# Reshaping a nanobody against a Nocardia recombinase-type protein

The target was a resolvase/invertase-type recombinase catalytic domain-containing protein from Nocardia.

Target sequence: MTTVRAYGIVRSDLSGDDTELDAARVRDLSGRHGFDLCAVRIEHGDADFGLLLATLAPSHITALIVPTVAHLSGWLDAVRQDACVWTLRPAGCWPRLDAPSAVAEFIPAGSA

Starting nanobody, numbered sequentially rather than by an antibody scheme: QVQLQESGGGLVQAGGSLRLSCAASGRTGSYLATGWYRQAPGKEREFVATIISNGGTYYADSVKGRFTISRDNAKNTVYLQMNSLKPEDTAVYYCAAIYAAYNPSTGRYRLDRYWGQGTQVTVSS

The predicted pose of the binder on its target:
């Protein structure tokens, strides 16, 4: 059994005054699921997500955690080629595109 | 579209060296990274090394310290220098290049991944 490696992204231009609270919530989500959280990046706008995404597979990162999908700046589907995406709002998970249940489905937290 | 051509494979004795090349031609979106992968008979394809557009490099633990990935931007070519080769390095080596494509109608990006046809590396004891 392999521990899931995760990465967190919080955009301060979207979280505003809640930036540190959202970062703490990202860490808490990772802890609740037993993920190995490699880093939480706090960005002030569009980061170079293309470069980040090119390193997900080589770094064995299979989970990305964000407050909302808007923090991904349009890269949701690109991330889902290699990783699932967990959101705080709405609480839940966007599975990888190649997962058996990945009919572009969002899985709300607590639906298990 | 992008086409990748690997070269530099061959037969080498254990402890020897080889240099693989991956030359890219054609055009598409925004270039992100080129990586090397390998597949031994009966095994799944595994990651070896990658170089990203800003020059950063990443290696699998099994090759770290022995292999070096580099890029010649003028030739649009990525190299894998393989030193201290072992019989367990025997595999078909593939390069893969990753590009980002933006769709302004949806506001979303996708990653387009292109693969070479592979080059055989055989390390004899």
């Amino acid at each position: 059994m392999t521990t899931v490696r995760a990465y967190g992204i919080v955009r301060s231009d979207l979280s505003g005054d809640d930036t540190e609270l959202d970062a703490a919530r990202v860490r808490d989500l990772s802890g609740r699921h037993g993920f190995d959280l490699c880093a939480v990046r706090i960005e002030h706008g569009d980061a170079d997500f293309g470069l980040l995404l090119a390193t997900l597979a080589p770094s064995h990162i299979t989970a990305l955690i964000v407050p909302t999908v808007a923090h991904l700046s349009g890269w949701l589907d690109a991330v889902r080629q290699d990783a699932c995406v967990w959101t705080l709002r709405p609480a839940g998970c966007w599975p990888r595109l190649d997962a058996p249940s990945a009919v572009a489905e969002f899985i709300p937290a607590g639906s298990a | 579209q992008v086409q990748l051509q690997e070269s530099g494979g061959g037969l080498v004795q254990a402890g020897g060296s080889l240099r693989l090349s991956c030359a890219a031609s054609g055009r598409t979106g925004s270039y992100l990274a080129t990586g090397w992968y390998r597949q031994a008979p009966g095994k799944e394809r595994e990651f070896v090394a990658t170089i990203i557009s800003n020059g950063g490099t990443y290696y699998a633990d099994s090759v770290k310290g022995r292999f070096t990935i580099s890029r010649d931007n003028a030739k649009n070519t990525v190299y894998l220098q393989m030193n201290s080769l072992k019989p367990e390095d025997t595999a078909v080596y593939y390069c893969a290049a990753i590009y980002a494509a933006y769709n302004p109608s949806t506001g979303r990006y996708r990653l387009d991944r292109y693969w070479g046809q592979g080059t055989q590396v055989t390390v004899s004891s």

Every structure and binding outcome described here was predicted by computation, and none was measured.

## CDR3 and the target surface from Gly50 to Asp82

Round 1 changed the binder's Leu111 to Met, in CDR3. Versus the starting nanobody, this variant was probably an equally good binder. Leucine had rested against the target's Ala78 and made a hydrogen bond from its backbone to Gln81. The longer, more flexible methionine kept Ala78 and also reached the target's Gly50, Leu53, Ala54 and Trp75, but the hydrogen bond disappeared, as did packing between binder Arg108 and target Asp77. Gains and losses may have cancelled, and the starting sequence remained the working design.

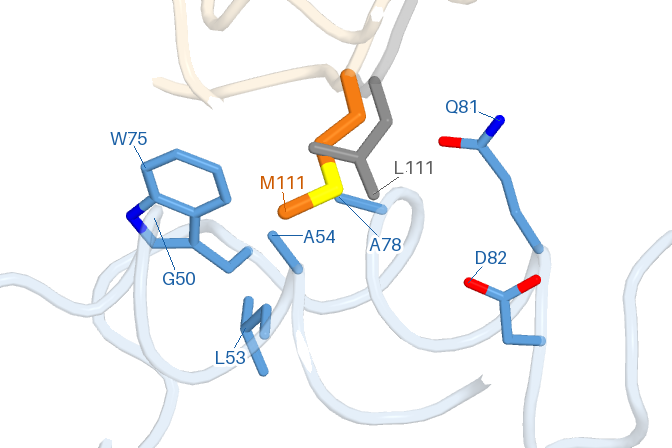
Leu111 to Met, with the old side chain in gray, the new one in orange, and target residues including Leu53, Trp75, Ala78 and Gln81 in blue. Throughout, dashed lines are the polar contacts of just the one model drawn; the text follows the consensus of the predictions, so the two can differ.

In round 2, changing Ile98 to Leu in CDR3 was predicted to make the nanobody bind the target better. Isoleucine had made no consistent contact, whereas leucine settled against the target's Ala54. The binder's Ile52 also reached Ala54, although its Arg108 stopped packing against target Asp77. Leucine branches farther from the backbone than isoleucine, which may have placed its methyl groups better over the small alanine. Leu98 was carried forward.

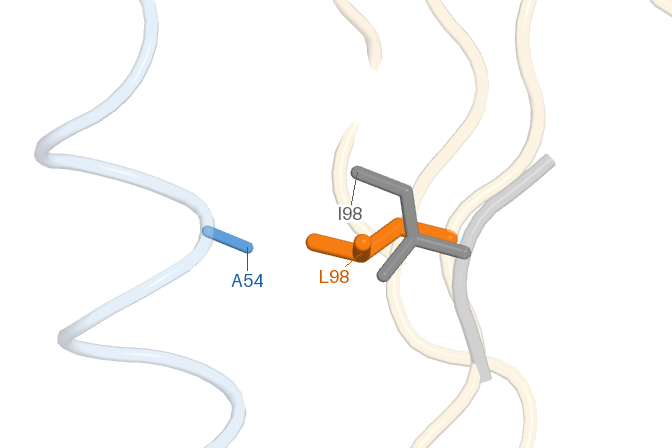
Ile98 to Leu, shown with the target's Ala54.

Round 3 turned to Tyr109 to Arg, also in CDR3: predicted binding worsened sharply. In the working design, the tyrosine lay against the target's Trp75 while its backbone was hydrogen-bonded to the backbones of target Gly74 and Ala78. With arginine, the nanobody could not be placed reliably, so there were no new contacts to interpret. A flexible, charged side chain was plausibly a poor replacement for a ring beside tryptophan. Tyr109 stayed.

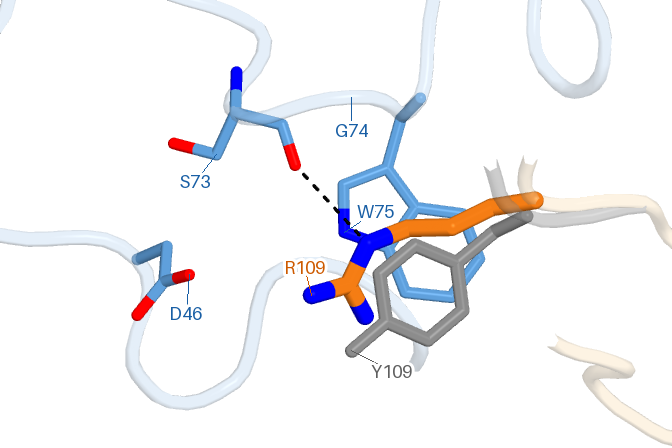
Tyr109 to Arg, shown with the target's Asp46, Ser73, Gly74 and Trp75.

Versus the working design, the Ser105 to Ala variant of round 4 probably bound just as well. This CDR3 position had no lasting contact with the target in either form, so removing the hydroxyl apparently cost the interface nothing and offered it nothing. Serine was retained.

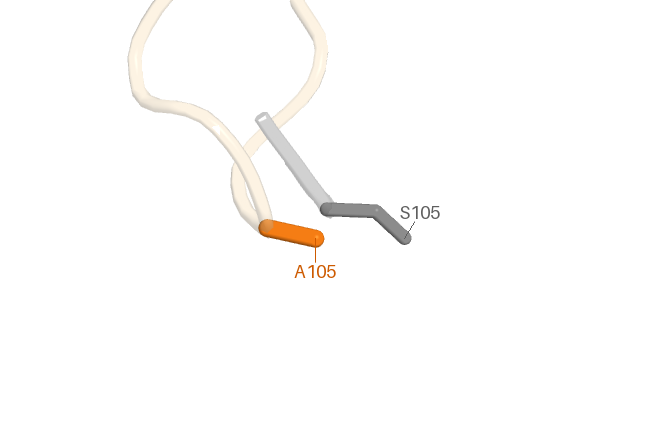
Ser105 to Ala, with no target residue near enough to be drawn.

In round 5, Tyr109 to Asn was predicted to make the nanobody bind far worse. No dependable arrangement of the complex emerged to compare with tyrosine's contacts at target Gly74, Trp75 and Ala78. Asparagine is neutral and short, so a failure shared with arginine pointed toward the loss of tyrosine itself more than toward added charge. The substitution was discarded.

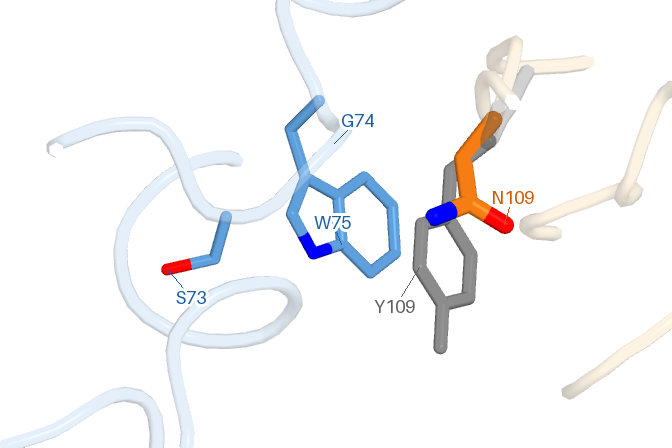
Tyr109 to Asn, shown with the target's Ser73, Gly74 and Trp75.

## CDR2 along Leu51 to Thr55, and CDR3 around Trp75

It was Ile52 to Leu, in CDR2, that round 6 examined: modelled binding improved. Isoleucine had touched the target's Ala54 and Thr55, while leucine kept only Thr55. Elsewhere, binder Arg108 regained its packing against target Asp77. These contacts did not clearly explain the gain, although a differently branched hydrophobic side chain might have sat more comfortably against the helix. Leu52 joined the working design.

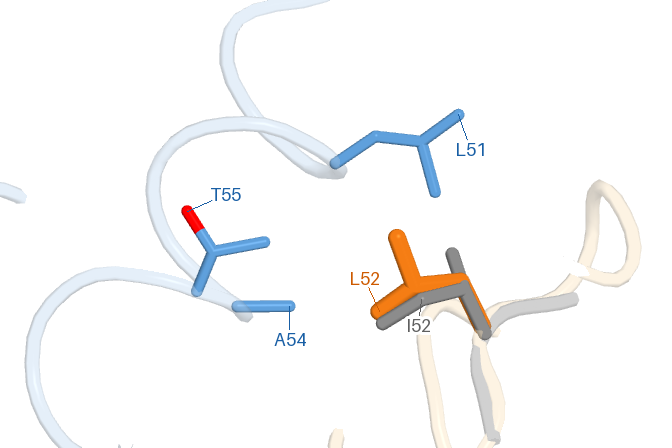
Ile52 to Leu, shown with the target's Leu51, Ala54 and Thr55.

Round 7 combined Tyr58 to Ser in CDR2 with Tyr109 to Gln, Arg110 to Trp and Arg113 to Tyr in CDR3. Against the working design, this variant was probably a much weaker binder. Beforehand, Tyr58 had leaned on target Thr55, Tyr109 had engaged the target around Trp75, Arg110 had grazed target Ala78 and Gln81, and Arg113 had formed a salt bridge with target Asp82. The variant had no trustworthy placement. Because aromatic packing and a charge pair were disturbed together, no single substitution could be blamed, and all were dropped.

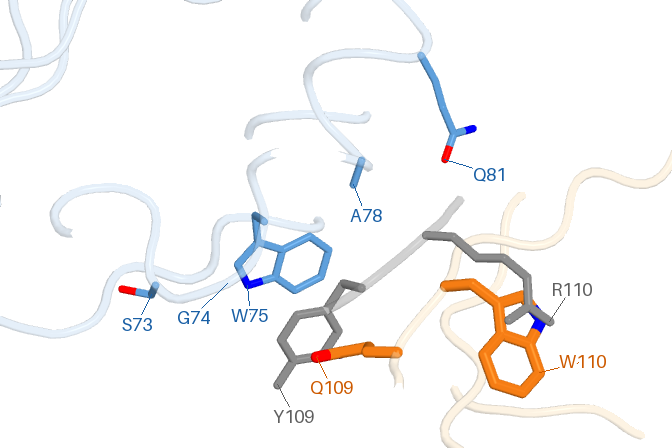
Tyr109 to Gln and Arg110 to Trp, laid onto the earlier design's pose, with the target's Gly74, Trp75, Ala78 and Gln81.

In round 8, Asn54 to Asp in CDR2 left the nanobody binding no differently in the prediction. Both side chains lay against the target's Leu51. They have nearly the same shape, which suggested that this contact tolerated a negative charge without profiting from it. The working design kept Asn54.

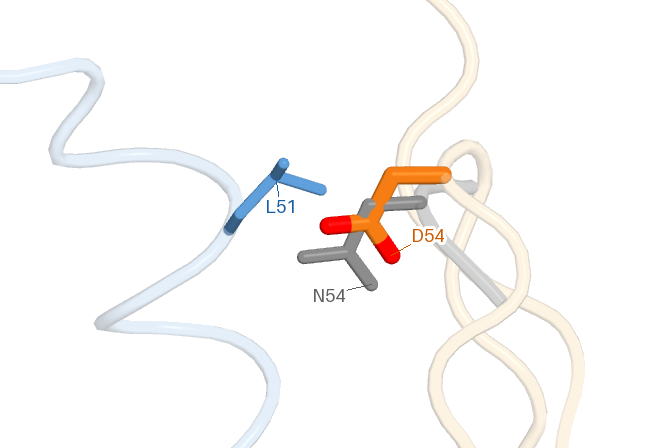
Asn54 to Asp, shown with the target's Leu51.

Round 9 returned to Ser105 to Ala, now with Leu52 in the binder: computed binding held. Once again, neither serine nor alanine engaged the target consistently, and the substitution was not adopted.

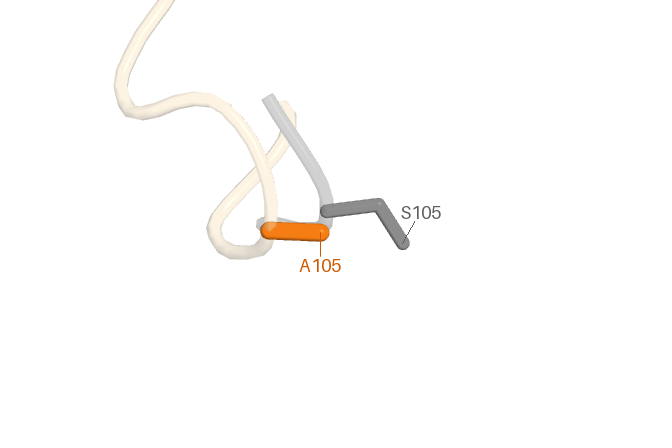
Ser105 to Ala, with no target residue within drawing distance.

Round 10 brought together Gly56 to Ala and Thr57 to Ile in CDR2, and Ala101 to Val and Tyr109 to Arg in CDR3. Versus the working design, the variant was probably the far weaker binder. Binder positions 56, 57 and 101 had no stable target contact before or after. Arg109 preserved the backbone hydrogen bond to target Gly74 and the packing on Trp75, and added a hydrogen bond to the backbone of target Ser73. However, its backbone bond to target Ala78 was missing, and binder Arg108 no longer packed against target Asp77.

The arginine was the likeliest culprit, since it had fared badly alone, though the other substitutions could have contributed. Reasonable-looking contacts had not ensured a good outcome, and the set was rejected.

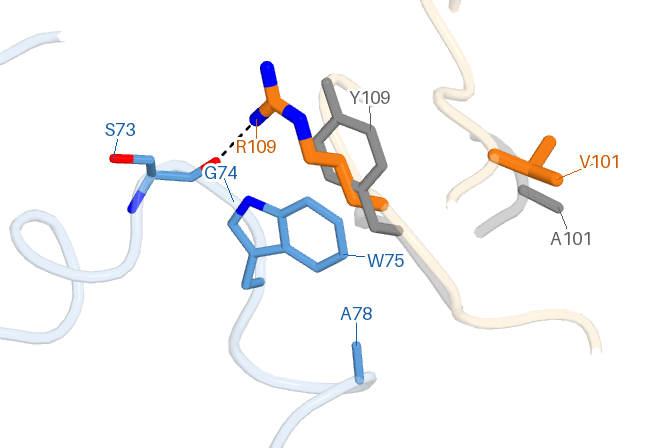
Tyr109 to Arg and Ala101 to Val, shown with the target's Ser73, Gly74, Trp75 and Ala78.

In round 11, Ser53 to Asn in CDR2, together with Tyr109 to Phe, Leu111 to Glu and Arg113 to Lys in CDR3, was predicted to make the nanobody bind much worse. Ser53 had only brushed target Leu51, and Tyr109 had rested on target Trp75. Leu111 had contacted the target's Leu53 and Gln81, and Arg113 had paired with its Asp82. The variant's position on the target was unresolved.

Phenylalanine keeps a ring and lysine keeps a positive charge, whereas glutamate puts a charge where a hydrophobic side chain had been. That made Glu111 a reasonable suspect, but the round could not show whether the milder substitutions were tolerated. None was kept.

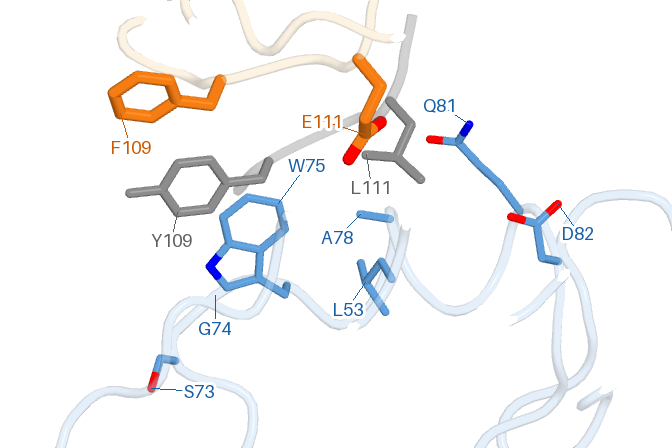
Leu111 to Glu and Tyr109 to Phe, laid onto the earlier design's pose, with target residues including Leu53, Trp75, Gln81 and Asp82.

## The CDR loops, the Pro58 helix and the Gly74 loop

Round 12 concerned Ser30 to Thr in CDR1, Tyr58 to Ile in CDR2, and Tyr99 to Phe and Ala101 to Glu in CDR3: predicted binding improved. Of these binder positions, only 58 was in regular contact with the target, before or after. Tyrosine had packed against target Thr55, while isoleucine covered both Thr55 and Pro58. The binder's Thr50 also came against that proline. Meanwhile, Arg108 lost its packing on target Asp77, and Tyr109 lost its backbone bond to target Ala78.

A compact aliphatic side chain could suit threonine's methyl group and proline's ring, but Ile58 was never tested alone, so the credit belonged to the group. All four substitutions entered the working design.

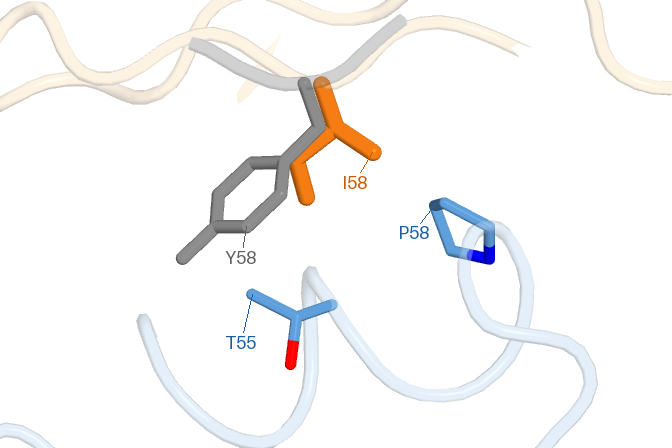
Tyr58 to Ile, shown with the target's Thr55 and Pro58.

Compared with this new working design, round 13's Ser53 to Lys variant was probably the weaker binder. The CDR2 serine had skimmed the target's Leu51, whereas lysine packed against it and formed a salt bridge with target Asp48. The added contacts did not account for the decline. Possibly the charge pair failed to repay the cost of stripping water from a long side chain and restricting its motion. Ser53 stayed.

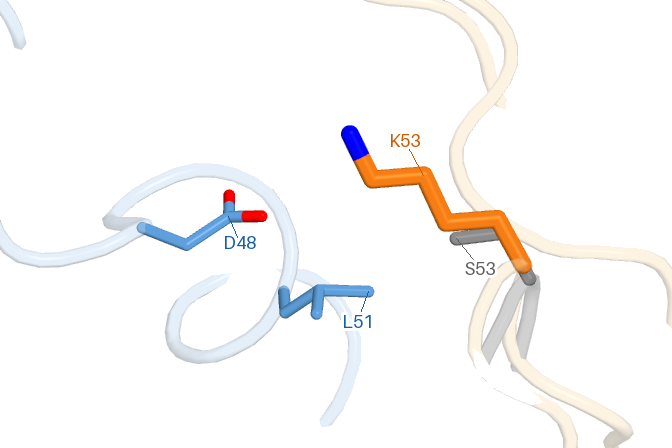
Ser53 to Lys, shown with the target's Asp48 and Leu51.

In round 14, Ala33 to Tyr in CDR1, Ile58 to Gln in CDR2, and Gly107 to Leu and Tyr109 to Val in CDR3 were together predicted to make the nanobody bind far worse. Ala33 and Gly107 had made glancing contact with target Ala54 and Gly74, respectively. Ile58 had covered the target's Thr55 and Pro58, and Tyr109 its Gly74 and Trp75. No convincing complex was obtained afterward. Crowding at the formerly small residues and lost packing at the others were both possible causes. The working design was unchanged.

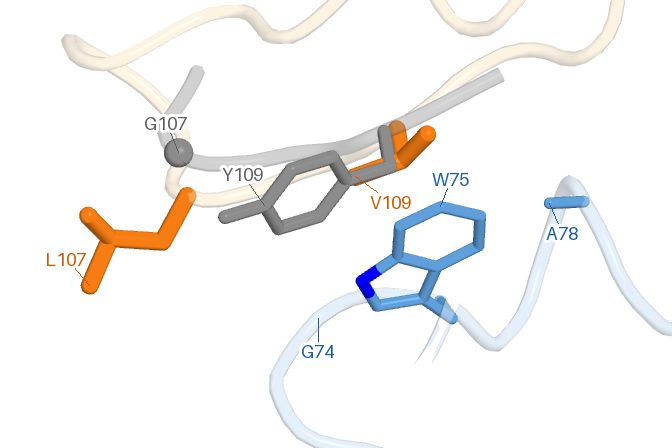
Tyr109 to Val and Gly107 to Leu, shown with the target's Gly74, Trp75 and Ala78.

Round 15 took up Ala33 to Val in CDR1, Ser53 to Gly and Asn54 to Gly in CDR2, and Arg108 to Lys in CDR3: computed binding fell steeply. Ala33 had sat at the edge of target Ala54, Ser53 and Asn54 had bordered target Leu51, and Arg108 had formed a salt bridge with target Asp77. The variant could not be positioned with confidence, even though Tyr109 was intact. Adjacent glycines might have loosened CDR2, valine might have crowded the helix, or lysine might have paired less well with aspartate. All were set aside.

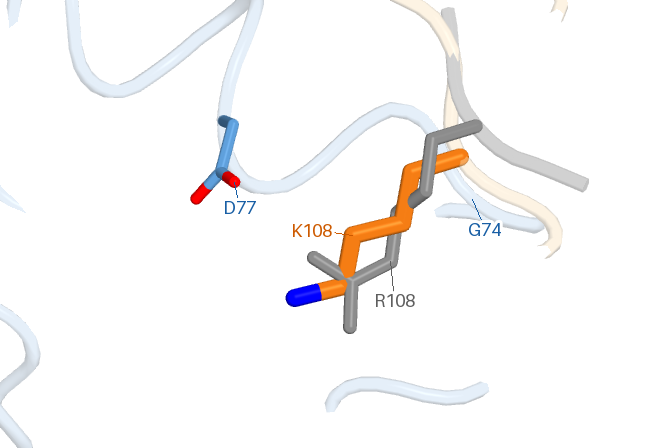
Arg108 to Lys, shown with the target's Gly74 and Asp77.

## The base of CDR3 and the target's Asp48 to Leu51 stretch

Versus the working design, the Asp112 to Leu variant of round 16 was probably an equally good binder. Neither residue at this CDR3 position held a contact with the target. Elsewhere, binder Arg108 regained packing on target Asp77, while binder Thr50 and Leu52 lost theirs on target Pro58 and Thr55, respectively. These indirect shifts brought no evident net benefit, and Asp112 remained.

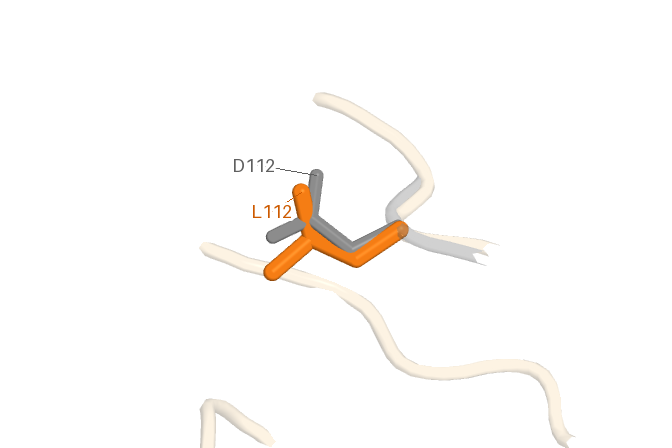
Asp112 to Leu, with no target residue close enough to appear.

In round 17, Ser53 to Asp was expected to leave the nanobody binding about as before. Like serine, aspartate made only marginal contact with the target's Leu51. Taken with the lysine result, this suggested that the position accepted a short polar side chain more readily than a long, positive one. Serine was kept.

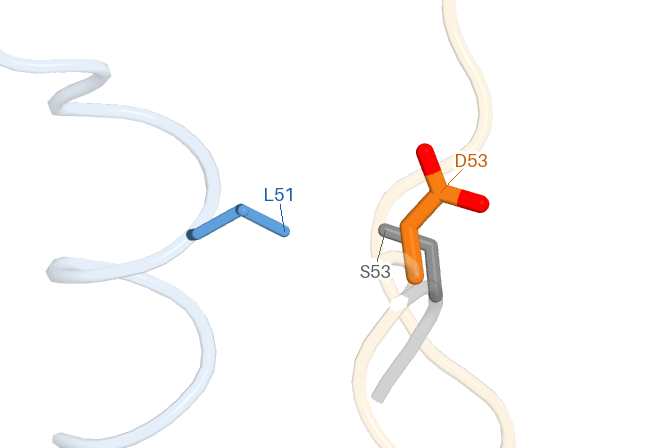
Ser53 to Asp, shown with the target's Leu51.

It was Leu32 to Tyr, in CDR1, that round 18 tested: modelled binding worsened. Leucine had rested on the target's Gly50. Tyrosine kept that contact, extended to target Leu51 and Trp75, and formed a hydrogen bond with target Asp48. Binder Arg108 gained packing on target Asp77, but binder Thr50 lost its hold on target Pro58. The contacts alone did not explain the result, although the larger ring may have disturbed the fit farther along the helix. Leu32 was retained.

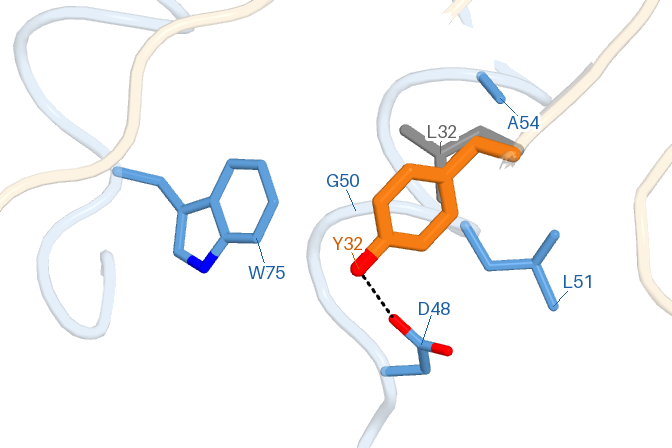
Leu32 to Tyr, shown with the target's Asp48, Gly50, Leu51, Ala54 and Trp75.

## The interface as a whole

The best design was the one established in round 12, carrying Ser30 to Thr, Ile52 to Leu, Tyr58 to Ile, Ile98 to Leu, Tyr99 to Phe and Ala101 to Glu. It was predicted to bind far better than the starting nanobody, with moderate confidence in the modelled interface.

Final sequence: QVQLQESGGGLVQAGGSLRLSCAASGRTGTYLATGWYRQAPGKEREFVATILSNGGTIYADSVKGRFTISRDNAKNTVYLQMNSLKPEDTAVYYCAALFAEYNPSTGRYRLDRYWGQGTQVTVSS

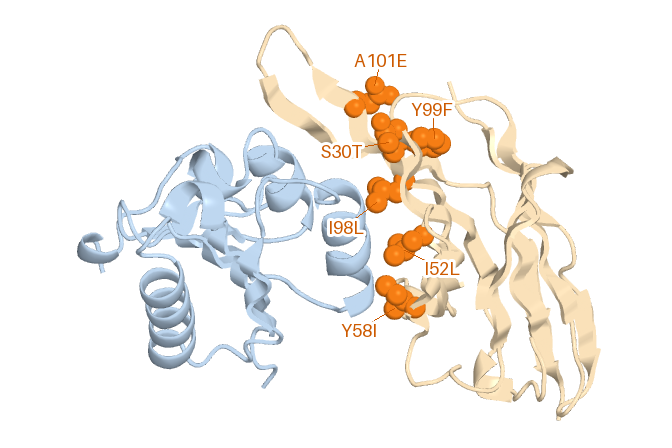
The whole final complex, with the target in pale blue, the binder in pale orange, and side chains that differ from the start as orange spheres.

Along the target's helical stretch from Gly50 to Pro58, the predictions favored medium-sized aliphatic side chains on the binder: Leu32 against Gly50, Leu98 against Ala54, Leu52 against Thr55, and Ile58 against Thr55 and Pro58. Leu98 and Leu52 each helped as single substitutions, while Ile58 was supported only as part of a group. The binder's Phe47 and Thr50 also met the proline, and either Asn or Asp at binder position 54 served against target Leu51.

From target Gly74 to Asp82, the predictions favored keeping the original CDR3 contacts. The clearest case was Tyr109, with its ring on target Trp75 and its backbone bonded to target Gly74. Every variant lacking it fared far worse, although only Arg and Asn were tried alone. Arg108 and Arg113 supplied positive partners for target Asp77 and Asp82, but neither was changed in isolation. Leu111 bonded through its backbone to target Gln81, and the similarly hydrophobic methionine did about as well overall.

The predictions argued against replacing Tyr109, and against Lys53 or Tyr32 in the binder, both of which reached target Asp48 yet weakened computed binding. What they favored was a closely fitted hydrophobic surface along the helix, with the CDR3 tyrosine and salt bridges left in place.